User: The target is a CBM-cenC domain-containing protein from an unclassified Flavobacterium.

Target sequence: MVLVFSGGIQAQKNIVLNGGFDNNTDFWRGDAATLSPYNKKSGANSGMIVQYVGAEWKGIDQIINLPKNTAAIEFSVWIKAEAIEVQAEAYNTGLMNVELLTAGEQNIRYESVANVTGTTEWVLYKKVVRLPEEAKKIRILLALGKTNGTLFFDDVKAIAMTLEQYNKAMEAAAVKQ

Starting minibinder: EIKLNKEDEKRLEALMEKIEEDGGIILDIDEAFYQDRNDEDRRVLVVNYKKGDEKKEAILRVK

Co-folded model of the target and the binder:
């Protein structure tokens, strides 16, 4: 069977798979995350990474091919922190980072979406990232980055935008200033 | 354009039928590729639907 969709204006779409963590951690690599039914932003569960000692890098990731004609992505995540320790390096936090990759999976750069320490309530983090032409894949990382504590995350999204969609969004933002 | 073998067509039809039986309204179906735990590229179909005012997704692994 061939599924054919009519041409036209393509809706913005979330390219993260299982970003809600409601039933499992499928599509995420690594064994660091468990589900939390009692501490969640939406749905049945949130994702949780916990480390009490050692301050090692402890995380999960997802590598996704970019849809055709993707010029930018709006990343978002709800994060709640419990007792995440402050470290000497400012980037050693509970985190969501994105790695931009070439088709051959060579690193282009990292983009930081969220870096949290201490104890917080649920906070929404968003970042729009303009993609270089050579970006063909992304790696989304959720971790305790060489720190201890508990990181909760829910509703991880990456909304892909064409160049037209990105330009329209940027025009709308400029008018409101 | 999304191409499926006959087995995956039947699996997609069954998933869509279940979604509709549970009161869901299918909005669209997207093709996506992710890297599994063995660093191998895998293909999925993402069925986007709504149930009431809540948007939901169902993900089907395909060949």
């Amino acid at each position: 069977m061939v599924l054919v969709f009519s041409g036209g204006i393509q809706a913005q779409k979330n390219i993260v798979l299982n970003g809600g963590f409601d039933n499992n951690t499928d599509f995420w690599r690594g064994d660091a995350a468990t589900l939390s039914p009692y501490n969640k932003k939406s749905g049945a569960n949130s994702g949780m990474i916990v480390q009490y000692v050692g301050a090692e890098w402890k995380g999960i990731d997802q590598i996704i091919n970019l849809p055709k004609n993707t010029a930018a992505i709006e990343f978002s995540v709800w994060i709640k922190a419990e007792a995440i320790e402050v470290q000497a390096e400012a980037y050693n936090t509970g985190l969501m980072n994105v790695e931009l990759l070439t088709a051959g999976e060579q690193n282009i750069r990292y983009e930081s979406v969220a870096n949290v320490t201490g104890t917080t309530e649920w906070v929404l983090y968003k970042k729009v990232v303009r993609l270089p032409e050579e970006a063909k894949k992304i790696r989304i990382l959720l971790a305790l980055g060489k720190t201890n504590g508990t990181l909760f995350f829910d509703d991880v999204k990456a909304i892909a935008m064409t160049l037209e969609q990105y330009n329209k969004a940027m025009e709308a933002a400029a008018v409101k200033q | 354009e999304i191409k499926l073998n006959k087995e995956d067509e039947k699996r997609l039809e069954a998933l869509m039928e279940k979604i509709e039986e549970d009161g869901g309204i299918i909005l669209d179906i997207d093709e996506a590729f992710y890297q599994d735990r063995n660093d191998e590229d895998r293909r999925v179909l993402v069925v986007n639907y709504k149930k009431g005012d809540e948007k939901k997704e169902a993900i089907l692994r395909v060949k």

All structures and binding outcomes here are computed predictions, not measurements.

With this binder as the reference, would R to Y at position 37 be considered an affinity-maturing mutation?

Advisor: No, it is predicted to erode affinity. The binder's loop residue R37 forms a salt bridge with target D31, whereas tyrosine only grazes target G30. Binder E1 also loses target V2. The bulky ring may fit poorly here, and the reference stands.

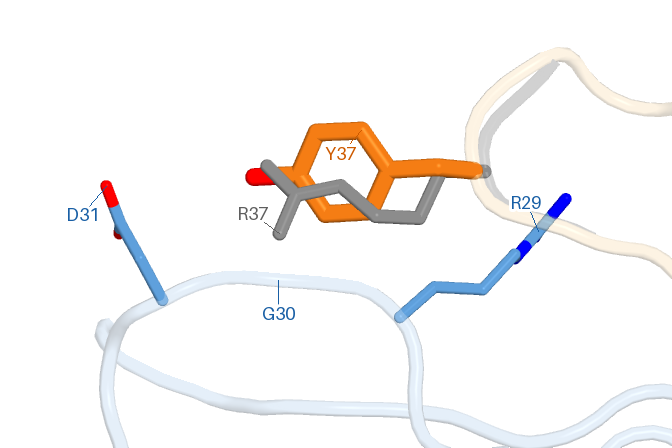
R to Y at position 37 near target R29, G30 and D31, with the old side chain gray, the new orange and target residues blue. In every panel, a dashed line is a polar contact in that particular model; some don't hold up in repeat predictions, and the text doesn't count them.

User: Is the binder improved by L to E at position 27?

Advisor: It appears not; predicted binding barely changes, so leucine stays. Neither side chain holds a steady target contact from this second-strand position. Binder E9 loses its hydrogen bond to target M1, at no evident cost.

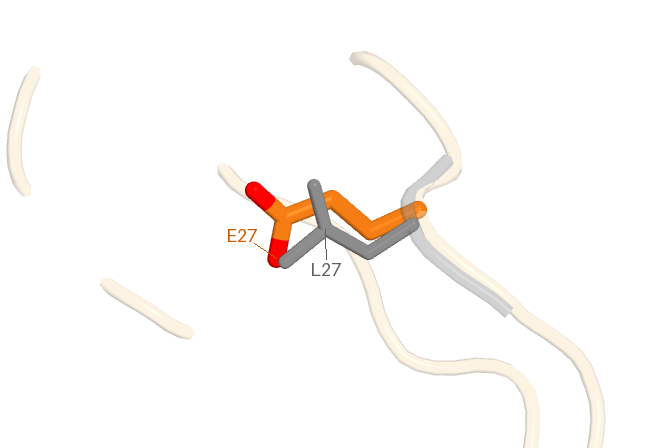
L to E at position 27, with no target residue close enough to draw.

User: How do K to Y at position 3 and Q to N at position 35 change affinity?

Advisor: They probably raise it, and this variant becomes the reference. Binder Y3 skims target M1, where lysine rested against V2. The shorter N35 still pairs backbones with target I63 and hydrogen-bonds to E105, but gives up R29. Binder D39 now sits near the like-charged target E105. These contacts don't explain the gain, and neither mutation can be credited alone.

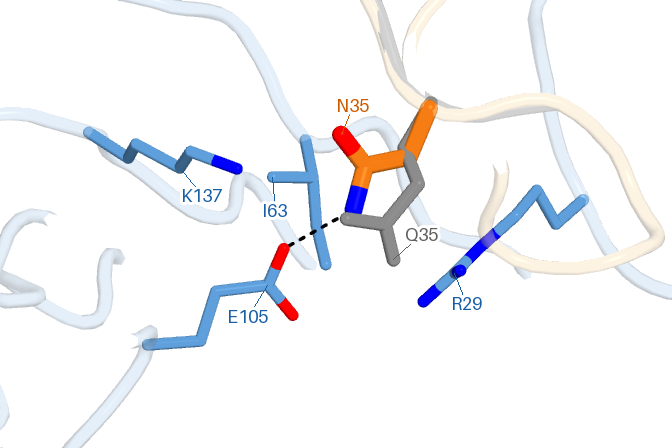
Q to N at position 35, with target R29, I63, E105 and K137.

User: For I to Y at position 29 with A to D at position 32, which way does binding move?

Advisor: Sharply downward in the prediction, with no reliable bound arrangement, so both are dropped. On the binder's second strand, I29 lies against target F5 and A32 brushes L17. A larger ring or a charge may suit these hydrophobic neighbours badly.

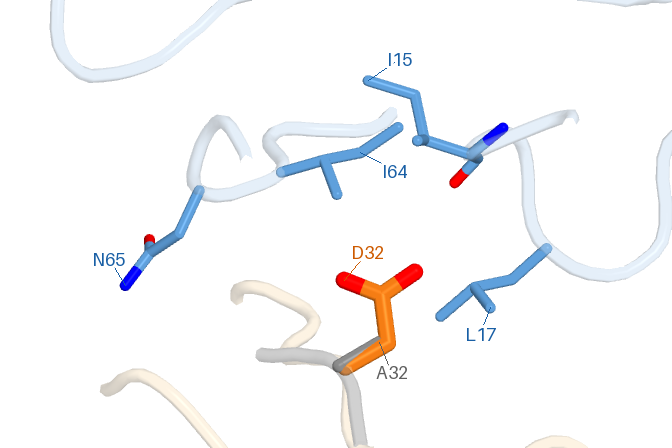
A to D at position 32, laid onto the reference pose, with target I15, L17, I64 and N65.

User: Does binding get worse or better with R to K at position 37?

Advisor: Most likely neither, so arginine stays. Lysine loses the salt bridge to target D31 and only brushes R29. That suggests the bridge is dispensable, and that tyrosine's trouble lies elsewhere, perhaps in its shape.

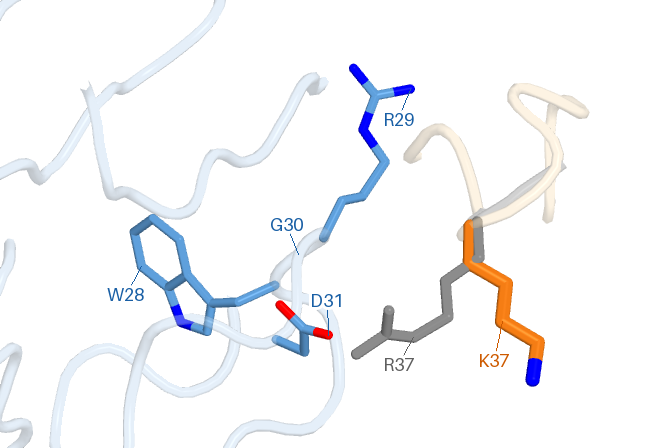
R to K at position 37, with target W28, R29, G30 and D31.

User: Would Y to R at position 3 with E to K at position 57 mature affinity?

Advisor: No, predicted affinity falls steeply, and both are discarded. Binder position 3 only skims target M1 either way. On the fourth strand, position 57 trades a hydrogen bond to target N18's backbone for one to N14's. The charge reversal is a plausible cause, but is not isolated.

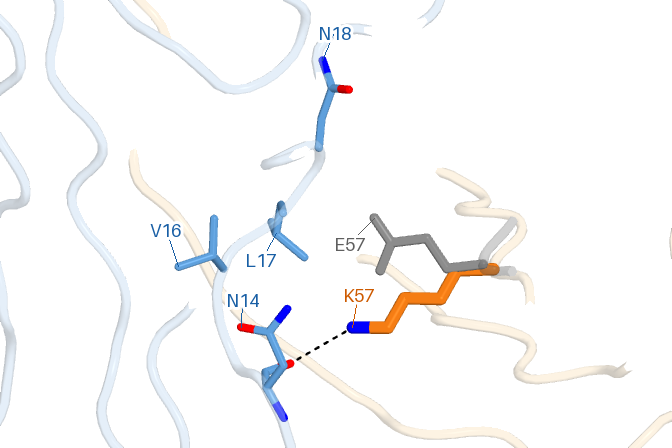
E to K at position 57, with target N14, V16, L17 and N18.

User: Is the binder improved by F to H at position 33 with D to R at position 39?

Advisor: It appears not; modelled binding is far worse, with no dependable placement, so the reference holds. Binder F33 packs against target N65 and pairs backbones with it, while D39 forms a salt bridge with target R29. Arginine there might repel R29, though histidine could share the blame.

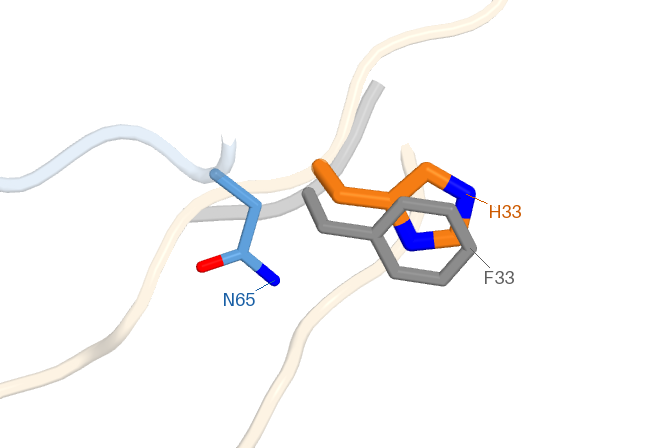
F to H at position 33, with target N65.

User: How does I to V at position 59 change affinity?

Advisor: It probably lowers it, so isoleucine stays. From the fourth strand, binder I59 touches target L17 and F27; valine reaches only F27. Binder E57 also loses its bond to target N18. Being one carbon shorter seems to leave this hydrophobic patch underfilled.

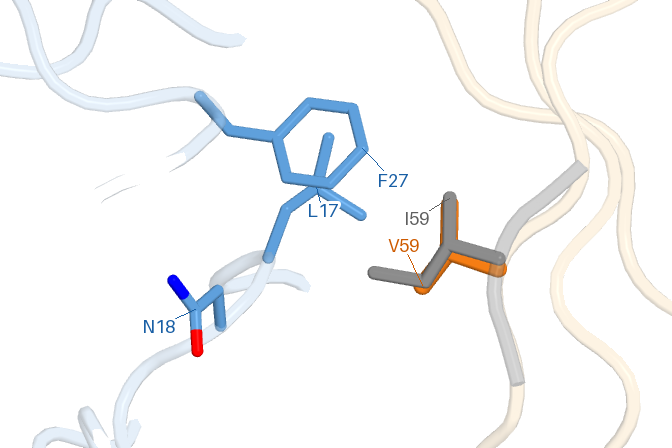
I to V at position 59, with target L17, N18 and F27.

User: Which way does binding move with L to F at position 4 and V to I at position 46?

Advisor: Downward, by a large predicted margin, so neither is kept. Binder F4 packs against target M1 and L3 but loses leucine's backbone bond to M1. Binder I46 presses more fully on target L17, and binder Y3 gains target V2, while binder E57 loses target N18. Extra packing may come at the expense of hydrogen-bond geometry.

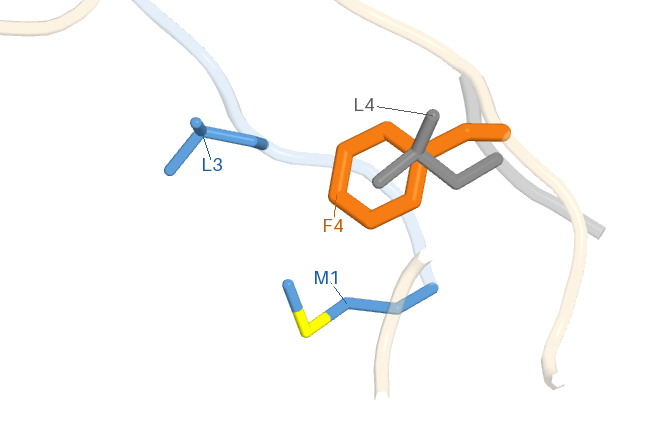
L to F at position 4, with target M1 and L3.

User: Does binding get worse or better with D to E at position 41?

Advisor: Better, most likely, making this the new reference. In the preceding one, third-strand D41 hardly reaches target N65. Glutamate hydrogen-bonds to N65 and forms a salt bridge with target K137. Its extra methylene apparently brings the same charge within reach of both.

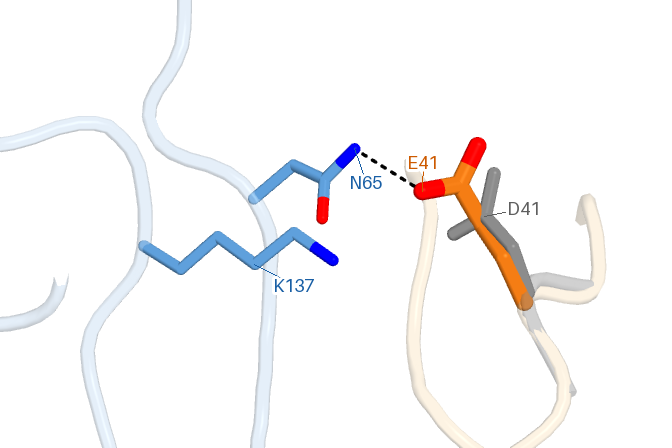
D to E at position 41, with target N65 and K137.

User: Would L to M at position 4 count as affinity-maturing?

Advisor: No, predicted affinity stays flat, and leucine remains. Methionine only grazes target M1, without leucine's backbone hydrogen bond. Losing that bond alone therefore seems insufficient to explain the phenylalanine variant's drop.

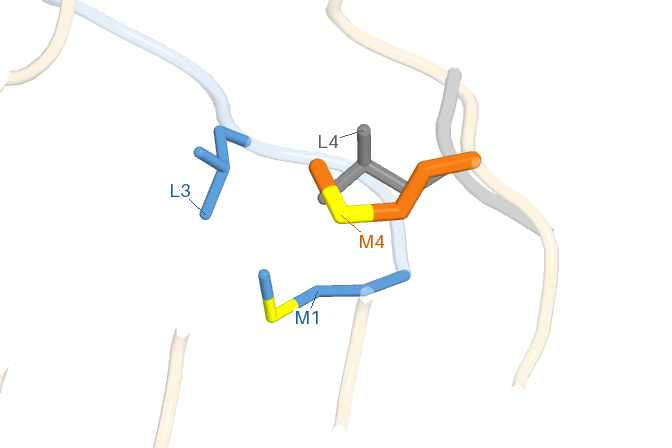
L to M at position 4, with target M1 and L3.

User: Is the binder improved by I to L at position 2 with E to D at position 41?

Advisor: It appears not; predicted binding worsens, and the reference stands. Binder L2 keeps the backbone bond to target L3 but not the packing, and binder I29 loses target F5. Aspartate gives up the bonds to target N65 and K137, consistent with length mattering, though both mutations may contribute.

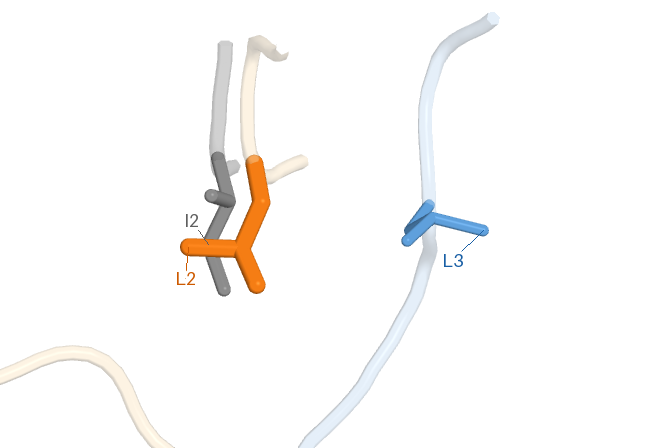
I to L at position 2, with target L3.

User: How do E to Q at position 9 and R to Q at position 37 change affinity?

Advisor: They probably leave it unchanged, so neither is adopted. In the binder's helix, Q9 still touches target M1 without the hydrogen bond, and L12 loses target L3. Binder Q37 keeps arginine's bonds to the target's W28 and G30 backbones, and trades the D31 bridge for packing against R29. Again the bridge looks optional.

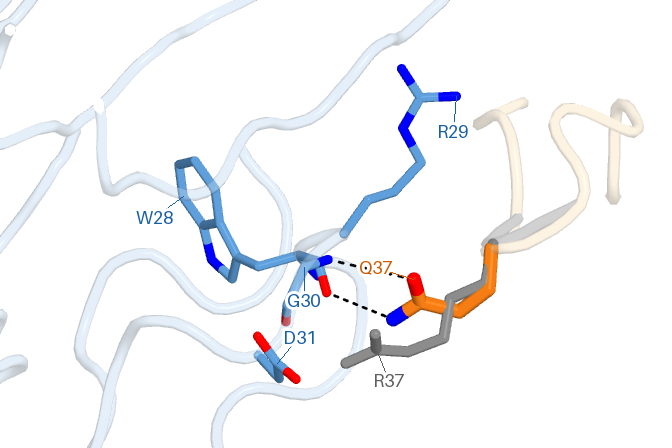
R to Q at position 37, with target W28, R29, G30 and D31.

User: For E to K at position 1 with Y to M at position 3, which way does binding move?

Advisor: Neither way in the prediction, so the reference stays. Binder E1 lets go of target V2 and V4, and position 3, which touches V2 in this reference, also disengages. Binder L4 loses target M1, and binder I29 loses target F5. These contacts seem to contribute little.

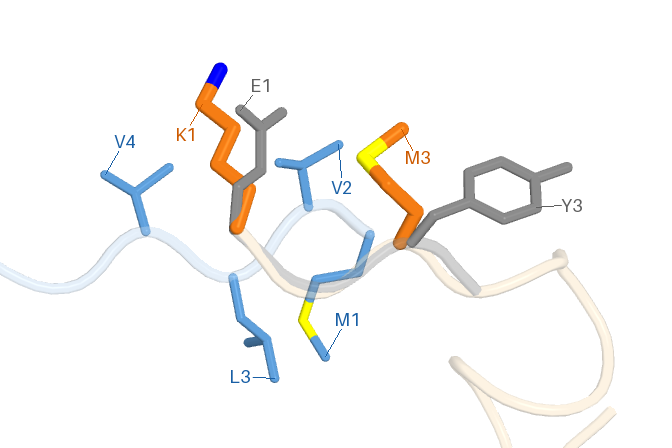
E to K at position 1 and Y to M at position 3, with target M1, V2, L3 and V4.

User: Does binding get worse or better with N to M at position 35 and R to Y at position 61?

Advisor: Much worse, most likely; no trustworthy complex emerges, and both are dropped. Methionine cannot replace binder N35's hydrogen bond to target E105. Tyrosine cannot replace the salt bridge to target D26 made by binder R61, which also lies against target F27. Either loss could be responsible.

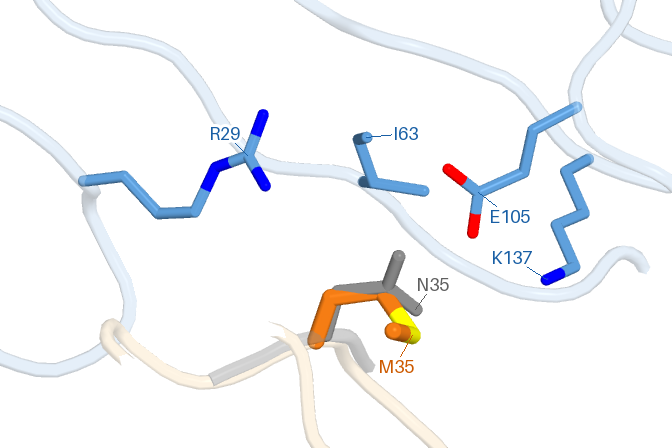
N to M at position 35, with target R29, I63, E105 and K137.

User: Would Y to R at position 34 mature affinity?

Advisor: No, predicted affinity collapses and the binder's placement becomes uncertain, so tyrosine stays. Binder Y34 rests on target L17 and F27 from the second strand. A flexible, charged side chain is presumably a poor substitute for a ring on that hydrophobic surface.

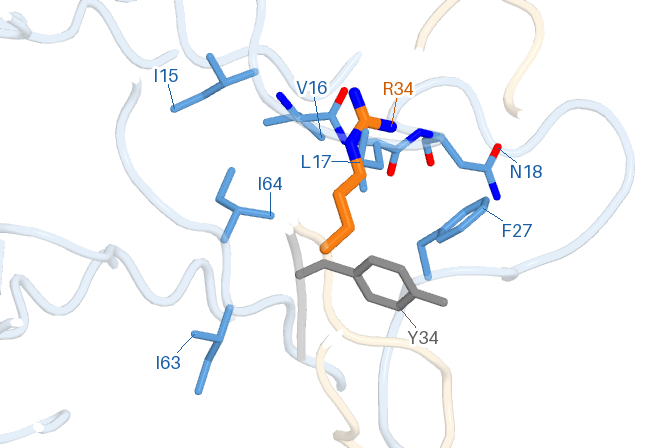
Y to R at position 34, laid onto the reference pose, with target I15, V16, L17, N18, F27, I63 and I64.

User: Is the binder improved by Y to M at position 3 alone?

Advisor: It appears not; predicted binding is about the same, and tyrosine stays. Methionine loses target V2, and binder L12 loses target L3, suggesting the ring is not essential.

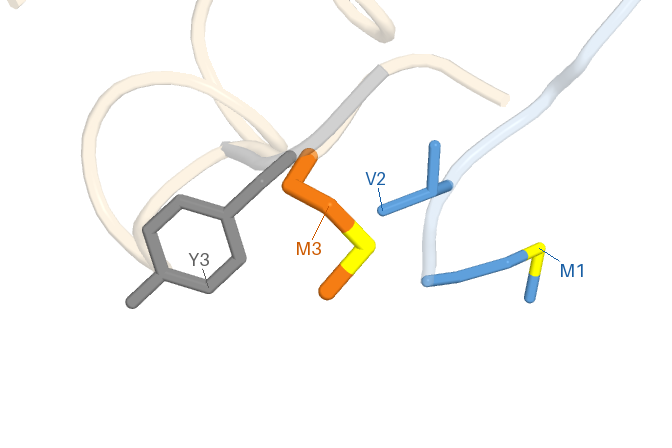
Y to M at position 3, with target M1 and V2.

User: Which design is best overall?

Advisor: The one carrying K to Y at position 3, Q to N at position 35 and D to E at position 41. Its predicted binding is far better than the start's, with a confidently modelled interface.

Final sequence: EIYLNKEDEKRLEALMEKIEEDGGIILDIDEAFYNDRNDEERRVLVVNYKKGDEKKEAILRVK

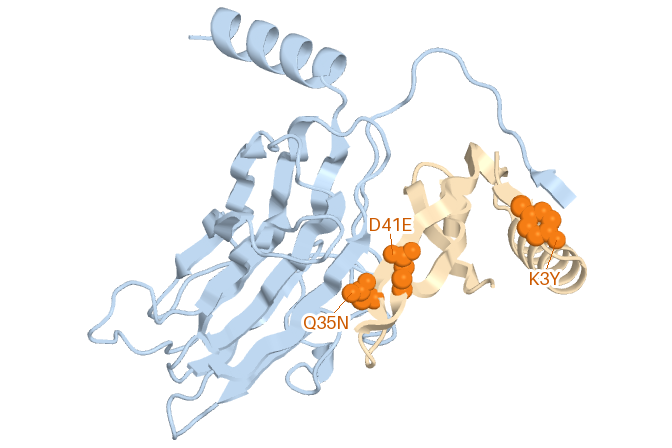
The final complex, with the target pale blue, the binder pale orange and mutated side chains as orange spheres.

User: What does this target want from a binder?

Advisor: The predictions favor covering target L17 and F27 with a ring at binder position 34 and isoleucine at 59, and a long acidic side chain at 41 to reach target N65 and K137. Binder F33 and N35 pair backbones with target N65 and I63. Less certainly, since they change only in paired mutations, the predictions favor keeping those two, along with binder I29, A32, D39, E57 and R61.

Binder positions 1, 3, 9 and 27 tolerate the neutral variants seen, as do methionine at 4 and lysine or glutamine at 37. The predictions argue against arginine at 34, shortening 41 or 59, and tyrosine at 37.